Reshaping an antibody against a septum formation family protein

The surface this antibody covered was built mostly from strands, bordered by loops and a stretch of helix, with exposed hydrophobic side chains lying among charged ones. It belonged to a septum formation family protein from Streptosporangiaceae, possibly just one domain of it. No binding was measured; every structure and outcome here came from a computational prediction.

The target sequence: MAEAECWSGLLVMAGDASAGRVGCEETHYWETYAVATLPSDVSTHVQQVVEKNPTVKKVCASRIMLASRYGDARKIAAGKWRSTVLPPSKQQFADGDRTYRCLGGILGPEETGTLFRPS

The starting antibody Fv: VH: EVQLLESGGGLVQPGGSLRLSCAASGFTLSEFNMAWVRQAPGKGLEWVSRISWDGSSTHYADSVKGRFTISRDNSKNTLYLQMNSLRAEDTAVYYCAGAKTSLSLLTSLYILEVYEHWGQGTLVTVSS VL: DIQMTQSPSSLSASVGDRVTITCRASQSINEFLAWYQQKPGKAPKLLIYKASSLYTGVPSRFSGSGSGTEFSLTISGLQPDDFATYYCQQLNRLPYTFGQGTKVEIK

This is the structural model for those sequences.
Amino acid sequence: MAEAECWSGLLVMAGDASAGRVGCEETHYWETYAVATLPSDVSTHVQQVVEKNPTVKKVCASRIMLASRYGDARKIAAGKWRSTVLPPSKQQFADGDRTYRCLGGILGPEETGTLFRPS
Amino acid sequence: EVQLLESGGGLVQPGGSLRLSCAASGFTLSEFNMAWVRQAPGKGLEWVSRISWDGSSTHYADSVKGRFTISRDNSKNTLYLQMNSLRAEDTAVYYCAGAKTSLSLLTSLYILEVYEHWGQGTLVTVSS
Amino acid sequence: DIQMTQSPSSLSASVGDRVTITCRASQSINEFLAWYQQKPGKAPKLLIYKASSLYTGVPSRFSGSGSGTEFSLTISGLQPDDFATYYCQQLNRLPYTFGQGTKVEIK
Repeated sequence: MAEAECWSGLLVMAGDASAGRVGCEETHYWETYAVATLPSDVSTHVQQVVEKNPTVKKVCASRIMLASRYGDARKIAAGKWRSTVLPPSKQQFADGDRTYRCLGGILGPEETGTLFRPS
Repeated sequence: EVQLLESGGGLVQPGGSLRLSCAASGFTLSEFNMAWVRQAPGKGLEWVSRISWDGSSTHYADSVKGRFTISRDNSKNTLYLQMNSLRAEDTAVYYCAGAKTSLSLLTSLYILEVYEHWGQGTLVTVSS
Repeated sequence: DIQMTQSPSSLSASVGDRVTITCRASQSINEFLAWYQQKPGKAPKLLIYKASSLYTGVPSRFSGSGSGTEFSLTISGLQPDDFATYYCQQLNRLPYTFGQGTKVEIK
């Protein structure tokens, strides 16, 4: 399995999104549950536009997040989960990077450990 | 045009209490994570507290935990700081500051805040 | 808490000079650093976010660089309006700590 990716938070400013990568044993708010390539019809890095794209919505769908849970994370009620989309940054997109991530987290305090991957 | 205006500062004796207000105009406060930042006379900036756009998440500097309470009333477009058990080292100009996130982000999970809007400050003096 | 150390604490410079202010973090903050300008009696103003991104309306003579633990703010061609105190702030982890400030004075 791919190594777990954990993020301290998400900054969106003028549509440009970035997230602070941290070790999964440190406190964090988000963990990656999917990584994919932006469809060719996506011509922007703007987070609000990317997250509404039909293909991106399917890849990052809540059912995919819930199905991707590992271990005791599967016991946490579906209603406590949140998901969002992390597109490439403005600079990354300008440089040809089309990789986006689906991020999942639990409503409440900061987390430690992994939710979608063995540690 | 976004404007933030602090009020409620003044002179208070040690052990006393004050409630600061920060009134927002030209924008909807519920679109912003908000913070208080203070500056003692002749000193640098010190982050004090933050509150998420919906009020669900609050954080405090260790120096004020248990004594200060940040709150917001989005229906009144106003941010508050209740300060109790005031000490001489709390003497400072108190600024409110706002960080606008993506309008499509409705979660209180992120903690990365860039303060792009600041009020002009209100002075709190704690002295015998 | 992440400690932010600015240097120098003050500097004297002439109009037209290039000045560089540095900011060091006690642990990695990735690129999540902001720079602010503050004039006496005024609120801080945001100059740079995400280490190198220029905020709207800020003159292009201001630039930021760095990642990890070492960051700098450079003013190329110092103007009279630039004599102020400058602060860095890390935004990677609560509490969002500031550097102690750098006062830029006219020579």

Numbering runs sequentially along each chain. Antibody residues carry a VH or VL label, and all others are the target's. Each mutant was built from, and compared with, the best design up to that point: the incumbent.

Mutant 1. The first substitution was VL phenylalanine 32 to isoleucine, in CDR-L1, where the ring lay against Leu11, Ser18, Ala19 and Gly20. Edited this way, the antibody was predicted to bind less strongly. No reliable pose emerged, but a short, branched side chain probably could not cover this patch as a flat ring did.

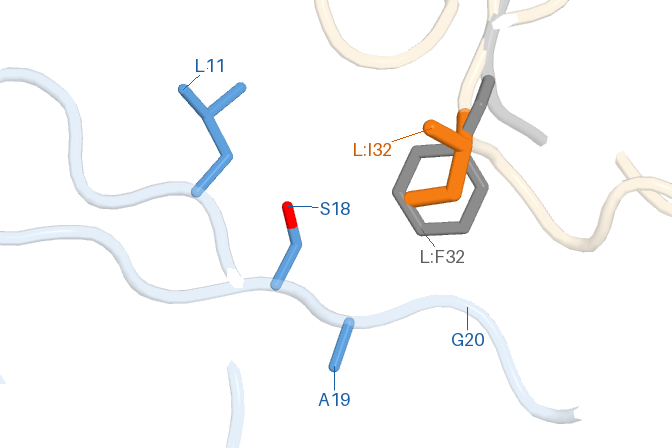
VL phenylalanine 32 to isoleucine, with the old side chain gray, the new one orange, and target Leu11, Ser18, Ala19 and Gly20 blue. Only one of the repeated predictions is pictured each time, with dashes for its possible hydrogen bonds; the description keeps to bonds found in a majority of the models.

Mutant 2. VL phenylalanine 32 to glycine removed the same ring, alongside VH leucine 103 to methionine at a CDR-H3 position without steady contact. For this mutant, the modelled interface bound worse. The pose was again uncertain. Losing the ring was the likelier cause, given mutant 1, though the methionine may have contributed.

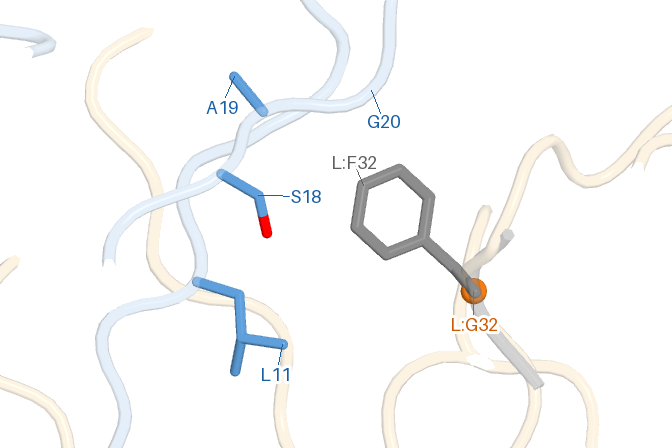
VL phenylalanine 32 to glycine, overlaid on the earlier pose, beside Leu11, Ser18, Ala19 and Gly20.

Mutant 3. VH serine 102 to threonine came with VH leucine 112 to proline, both in CDR-H3. The serine had touched Val12 and Gln48, and the leucine Gly9, Leu10 and Leu11. The predicted binding call was a loss. Without a dependable pose the cause stayed open, although proline could have distorted the loop where it met that strand.

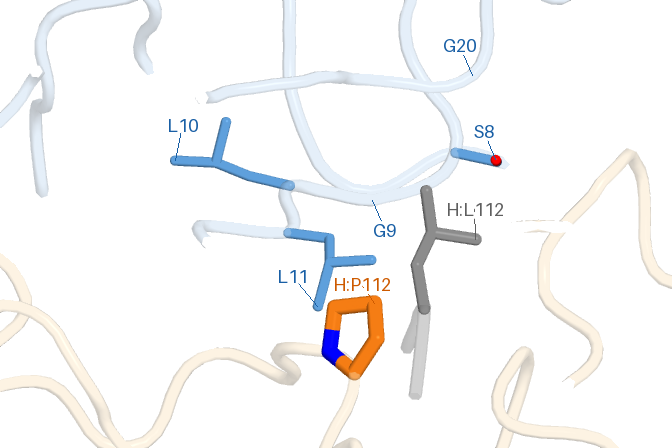
VH leucine 112 to proline, with Ser8, Gly9, Leu10, Leu11 and Gly20.

Mutant 4. VH isoleucine 111 to lysine, in CDR-H3, was paired with VL asparagine 30 to aspartate, in CDR-L1. The isoleucine had no lasting contact, and the asparagine only grazed Gly20 and Arg21. The computed effect was unfavorable for binding. The antibody could not be placed with confidence, so contacts did not reveal whether either new charge was responsible.

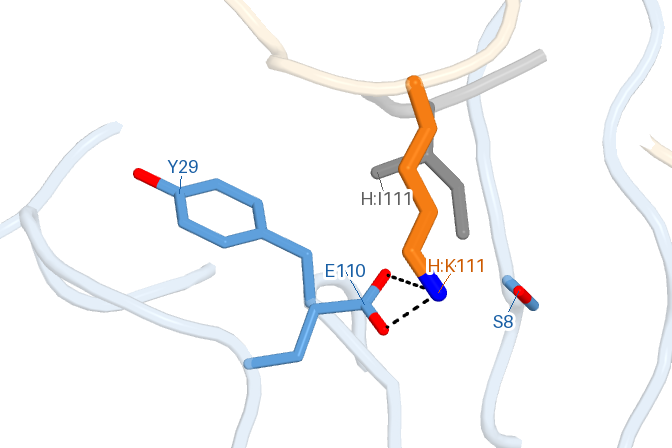
VH isoleucine 111 to lysine, with Ser8, Tyr29 and Glu110.

Mutant 5. VH leucine 106 to proline replaced a CDR-H3 residue that had no consistent hold on the target. The predicted interaction gained strength over the incumbent. The proline rested against Arg82, and its ring may have stiffened the loop in a suitable shape. It was carried forward.

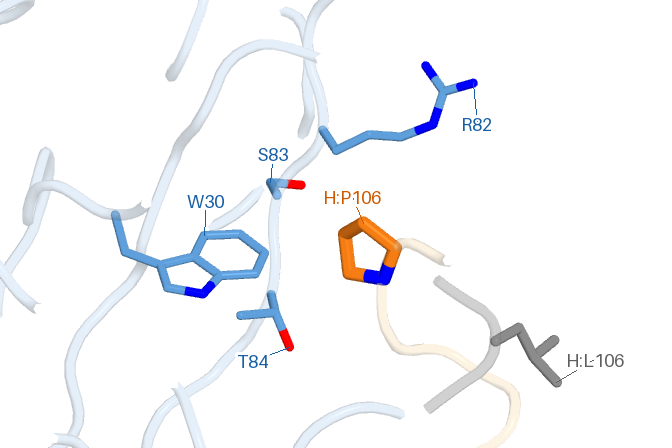
VH leucine 106 to proline, with the old binder overlaid on the new pose, near Trp30, Arg82, Ser83 and Thr84.

Mutant 6. VH leucine 105 to isoleucine and VH tyrosine 110 to glycine changed CDR-H3 residues that had touched Thr84 and Tyr29, respectively. With this pair, predicted binding got better. The isoleucine met Leu10 and Val12, while the glycine's backbone hydrogen-bonded to Trp30 and to the backbone of Leu10. VH Ser104 also bonded to Gln47, and VH Leu109 reached Tyr29. Shedding the tyrosine plausibly let the main chain come closer, though this mutant could not divide the credit. Both substitutions stayed.

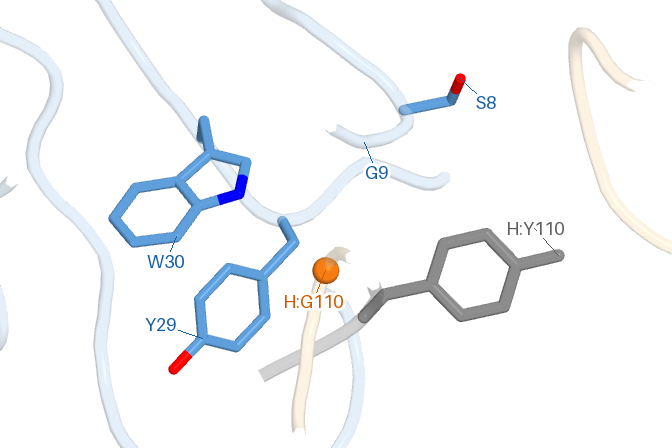
VH tyrosine 110 to glycine, with Ser8, Gly9, Tyr29 and Trp30.

Mutant 7. VH serine 102 to asparagine altered a residue that now touched Val12 and hydrogen-bonded to Gln48. So edited, the antibody was expected to bind more strongly. The asparagine stayed against Val12 and bonded to its backbone, while its own backbone bonded to Gln48. Nearby, VH Ser104 exchanged its Gln47 bond for a backbone bond to Glu51, and farther off VL Asn92 bonded to Ser8. The longer amide probably reached partners that serine could not, and it was kept.

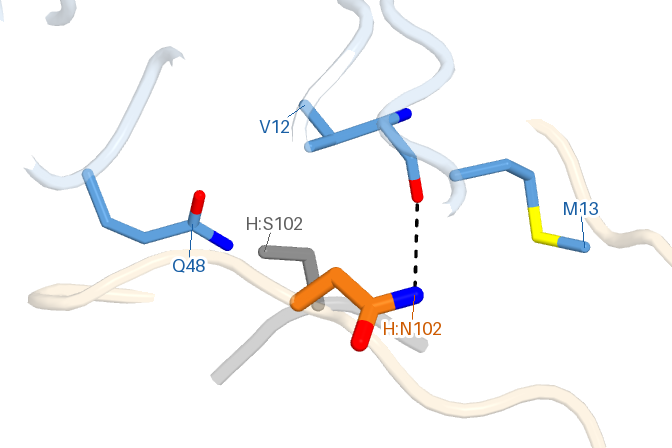
VH serine 102 to asparagine, with Val12, Met13 and Gln48.

Mutant 8. VH asparagine 102 to aspartate changed that link to Val12 and Gln48, while VH leucine 103 to lysine replaced a side chain by then resting on Leu10 and Gln47. This mutant's predicted interface bound worse. The aspartate held Gln48 but lost Val12, and the lysine found no steady partner. VH Ser104 lost its backbone bond to Glu51, despite new packing around Trp30, Arg82 and Leu107. Either aspartate's lack of a side-chain hydrogen-bond donor or the missing leucine could have been responsible.

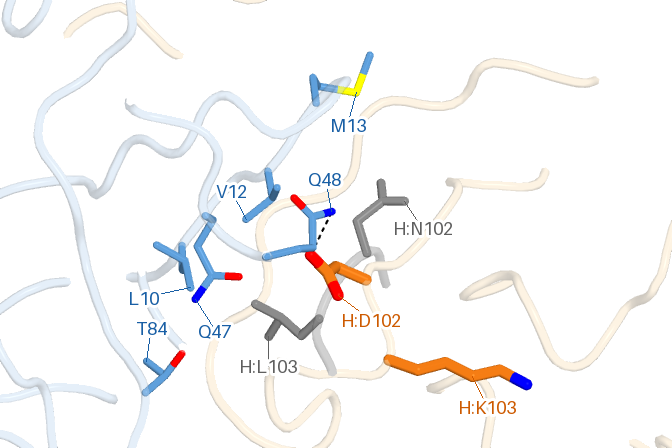
VH asparagine 102 to aspartate and VH leucine 103 to lysine, with Leu10, Val12, Met13, Gln47, Gln48 and Thr84.

Mutant 9. VH glycine 110 to leucine added a side chain where the backbone bonded to Leu10 and Trp30. The computed binding call was a large loss. The leucine touched Leu10, but both bonds vanished, along with those from VH Asn102 to Val12 and Gln48 and from the VH Ser104 backbone to Glu51. Bulk here apparently propped the loop away from the strand.

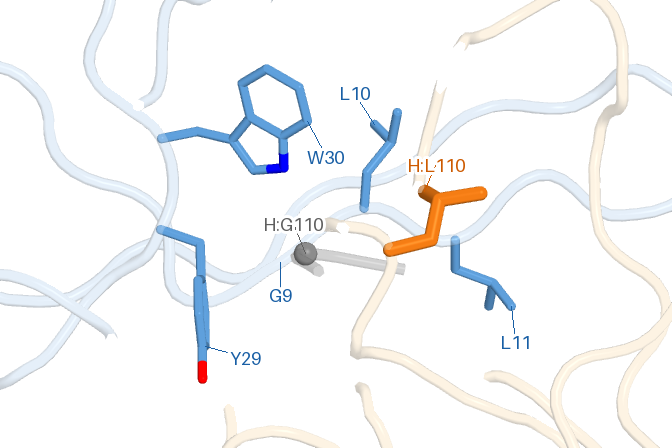
VH glycine 110 to leucine, with Gly9, Leu10, Leu11, Tyr29 and Trp30.

Mutant 10. VH leucine 109 to phenylalanine, in CDR-H3, came with VL leucine 91 to isoleucine, in CDR-L3. The first leucine had touched Tyr29, and the second nothing consistently. The predicted effect was favorable for binding. The phenylalanine nestled among Tyr29, Trp30, Arg82, Gly105, Ile106 and Leu107, whereas the isoleucine just brushed Leu11. A ring filling this largely hydrophobic site seemed the likelier source, though neither substitution was tested alone. Both were retained.

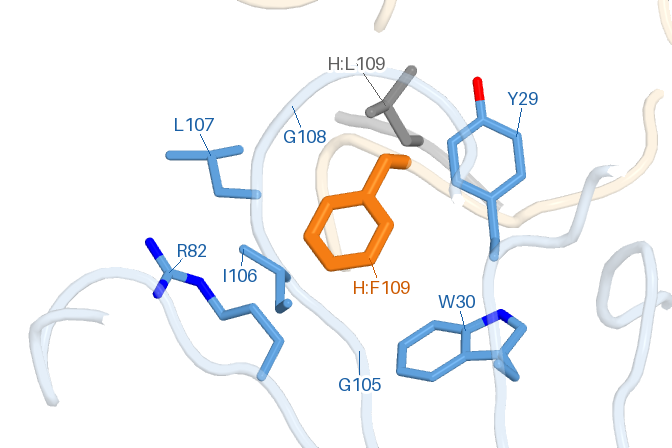
VH leucine 109 to phenylalanine, with Tyr29, Trp30, Arg82, Gly105, Ile106, Leu107 and Gly108.

Mutant 11. VL tyrosine 49 to leucine changed a framework residue lying against Met13. The modelled interaction lost strength against the incumbent. The leucine still touched Met13, though VL Arg93 lost a bond to the backbone of Thr27. Methionine often favors aromatic neighbors, but the contacts did not clearly explain the result.

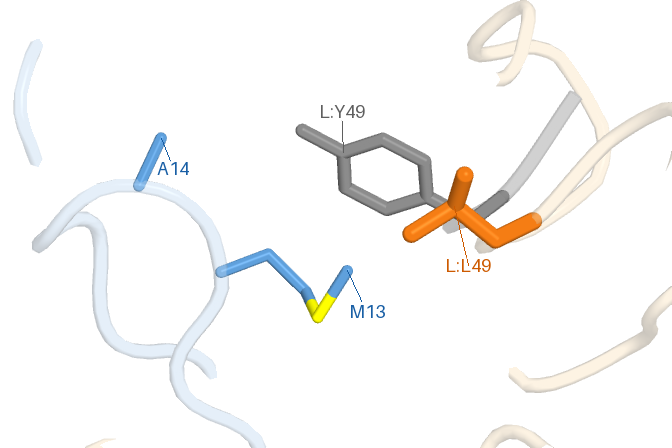
VL tyrosine 49 to leucine, with Met13 and Ala14.

Mutant 12. VH leucine 112 to proline was combined with VL asparagine 92 to phenylalanine, in CDR-L3. The leucine lay along Gly9, Leu10 and Leu11, sharing a backbone hydrogen bond with Leu10, and the asparagine bonded twice to Ser8. Here, predicted binding got much worse. The proline kept the packing but lost the bond, consistent with its having no backbone NH. The new phenylalanine touched Ser8 and Val22 without bonding, and VH Phe109 slipped off Trp30 and Arg82. New contacts elsewhere apparently could not compensate, and either substitution might have dominated.

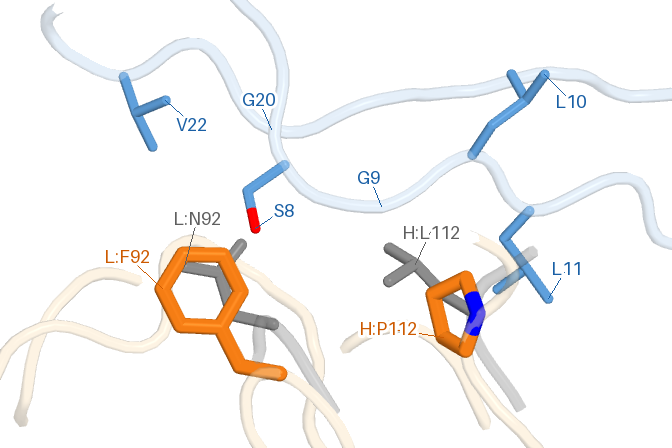
VH leucine 112 to proline and VL asparagine 92 to phenylalanine, with Ser8, Gly9, Leu10, Leu11, Gly20 and Val22.

Mutant 13. VH asparagine 102 to serine and VH glycine 110 to leucine changed the residues bonded to Val12 and Gln48, and to Leu10 and Trp30. With these substitutions, the antibody was predicted to bind far less strongly. The serine bonded only to Gln48. The leucine lost the glycine's bonds and leaned on Tyr29, which VH Phe109 no longer touched. Mutant 9 suggested that the leucine alone could account for much of the drop.

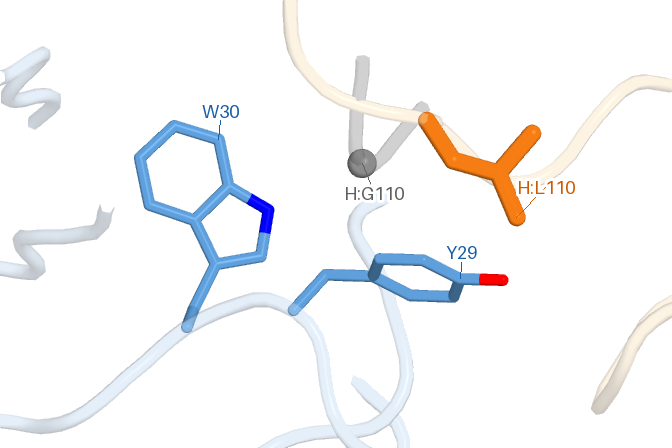
VH glycine 110 to leucine, with Tyr29 and Trp30.

Mutant 14. VH threonine 107 to aspartate replaced a CDR-H3 residue resting on Trp30. For this mutant, the computed interface bound better. The aspartate formed a salt bridge with Arg82, the likely reason for the gain. VL Arg93 also paired with Glu110 and VL Ile91 settled against Leu11, while VH Asn102 shifted from Val12 to Gln47 and VH His59 lost a bond to Tyr29. The aspartate was kept.

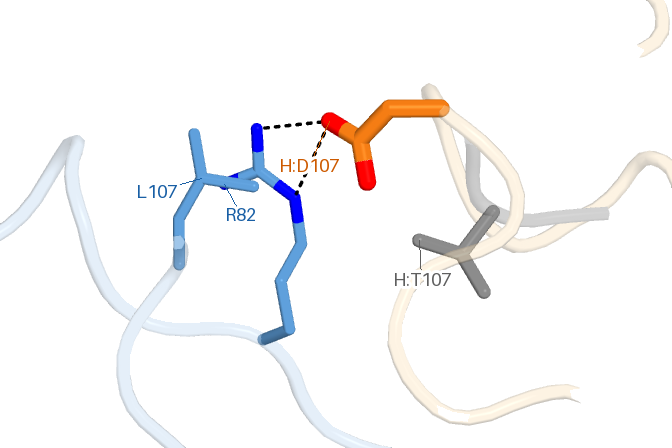
VH threonine 107 to aspartate, with the old binder overlaid on the new pose, near Arg82 and Leu107.

Mutant 14 was the best design overall, with a confidently modelled interface and far better predicted binding than the start. It carried VH Asn102, Ile105, Pro106, Asp107, Phe109 and Gly110, plus VL Ile91.

Its sequence: VH: EVQLLESGGGLVQPGGSLRLSCAASGFTLSEFNMAWVRQAPGKGLEWVSRISWDGSSTHYADSVKGRFTISRDNSKNTLYLQMNSLRAEDTAVYYCAGAKTNLSIPDSFGILEVYEHWGQGTLVTVSS VL: DIQMTQSPSSLSASVGDRVTITCRASQSINEFLAWYQQKPGKAPKLLIYKASSLYTGVPSRFSGSGSGTEFSLTISGLQPDDFATYYCQQINRLPYTFGQGTKVEIK

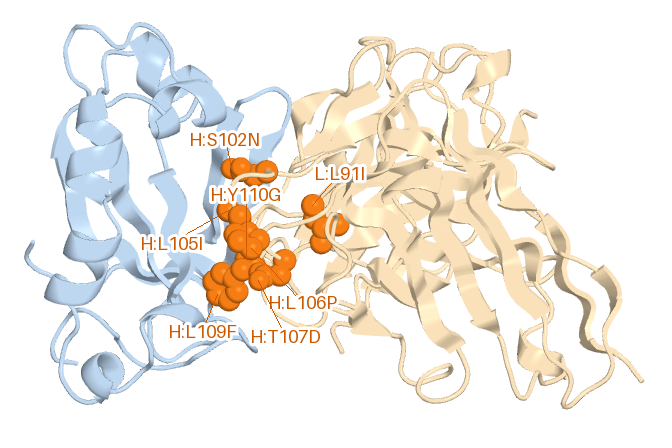
The whole final complex, with the target pale blue, the antibody pale orange, and side chains differing from the start as orange spheres.

The predictions favored a CDR-H3 whose backbone lay close against the target's Leu10, with glycine at VH 110 and leucine at VH 112. Around that anchor they favored a ring at VH 109 beside Tyr29 and Trp30, an acid at VH 107 facing Arg82, proline at VH 106, and a neutral amide at VH 102 near Gln47 and Gln48. In VL they preferred aromatics at 32, over Leu11 and Gly20, and at 49, against Met13, and probably a hydrogen-bonding side chain at 92 for Ser8. The clearest thing to avoid was bulk at VH 110, followed by losing either VL ring. Proline at VH 112 and new charges at VH 102, 103 and 111 or VL 30 also fared poorly, though only ever alongside another substitution.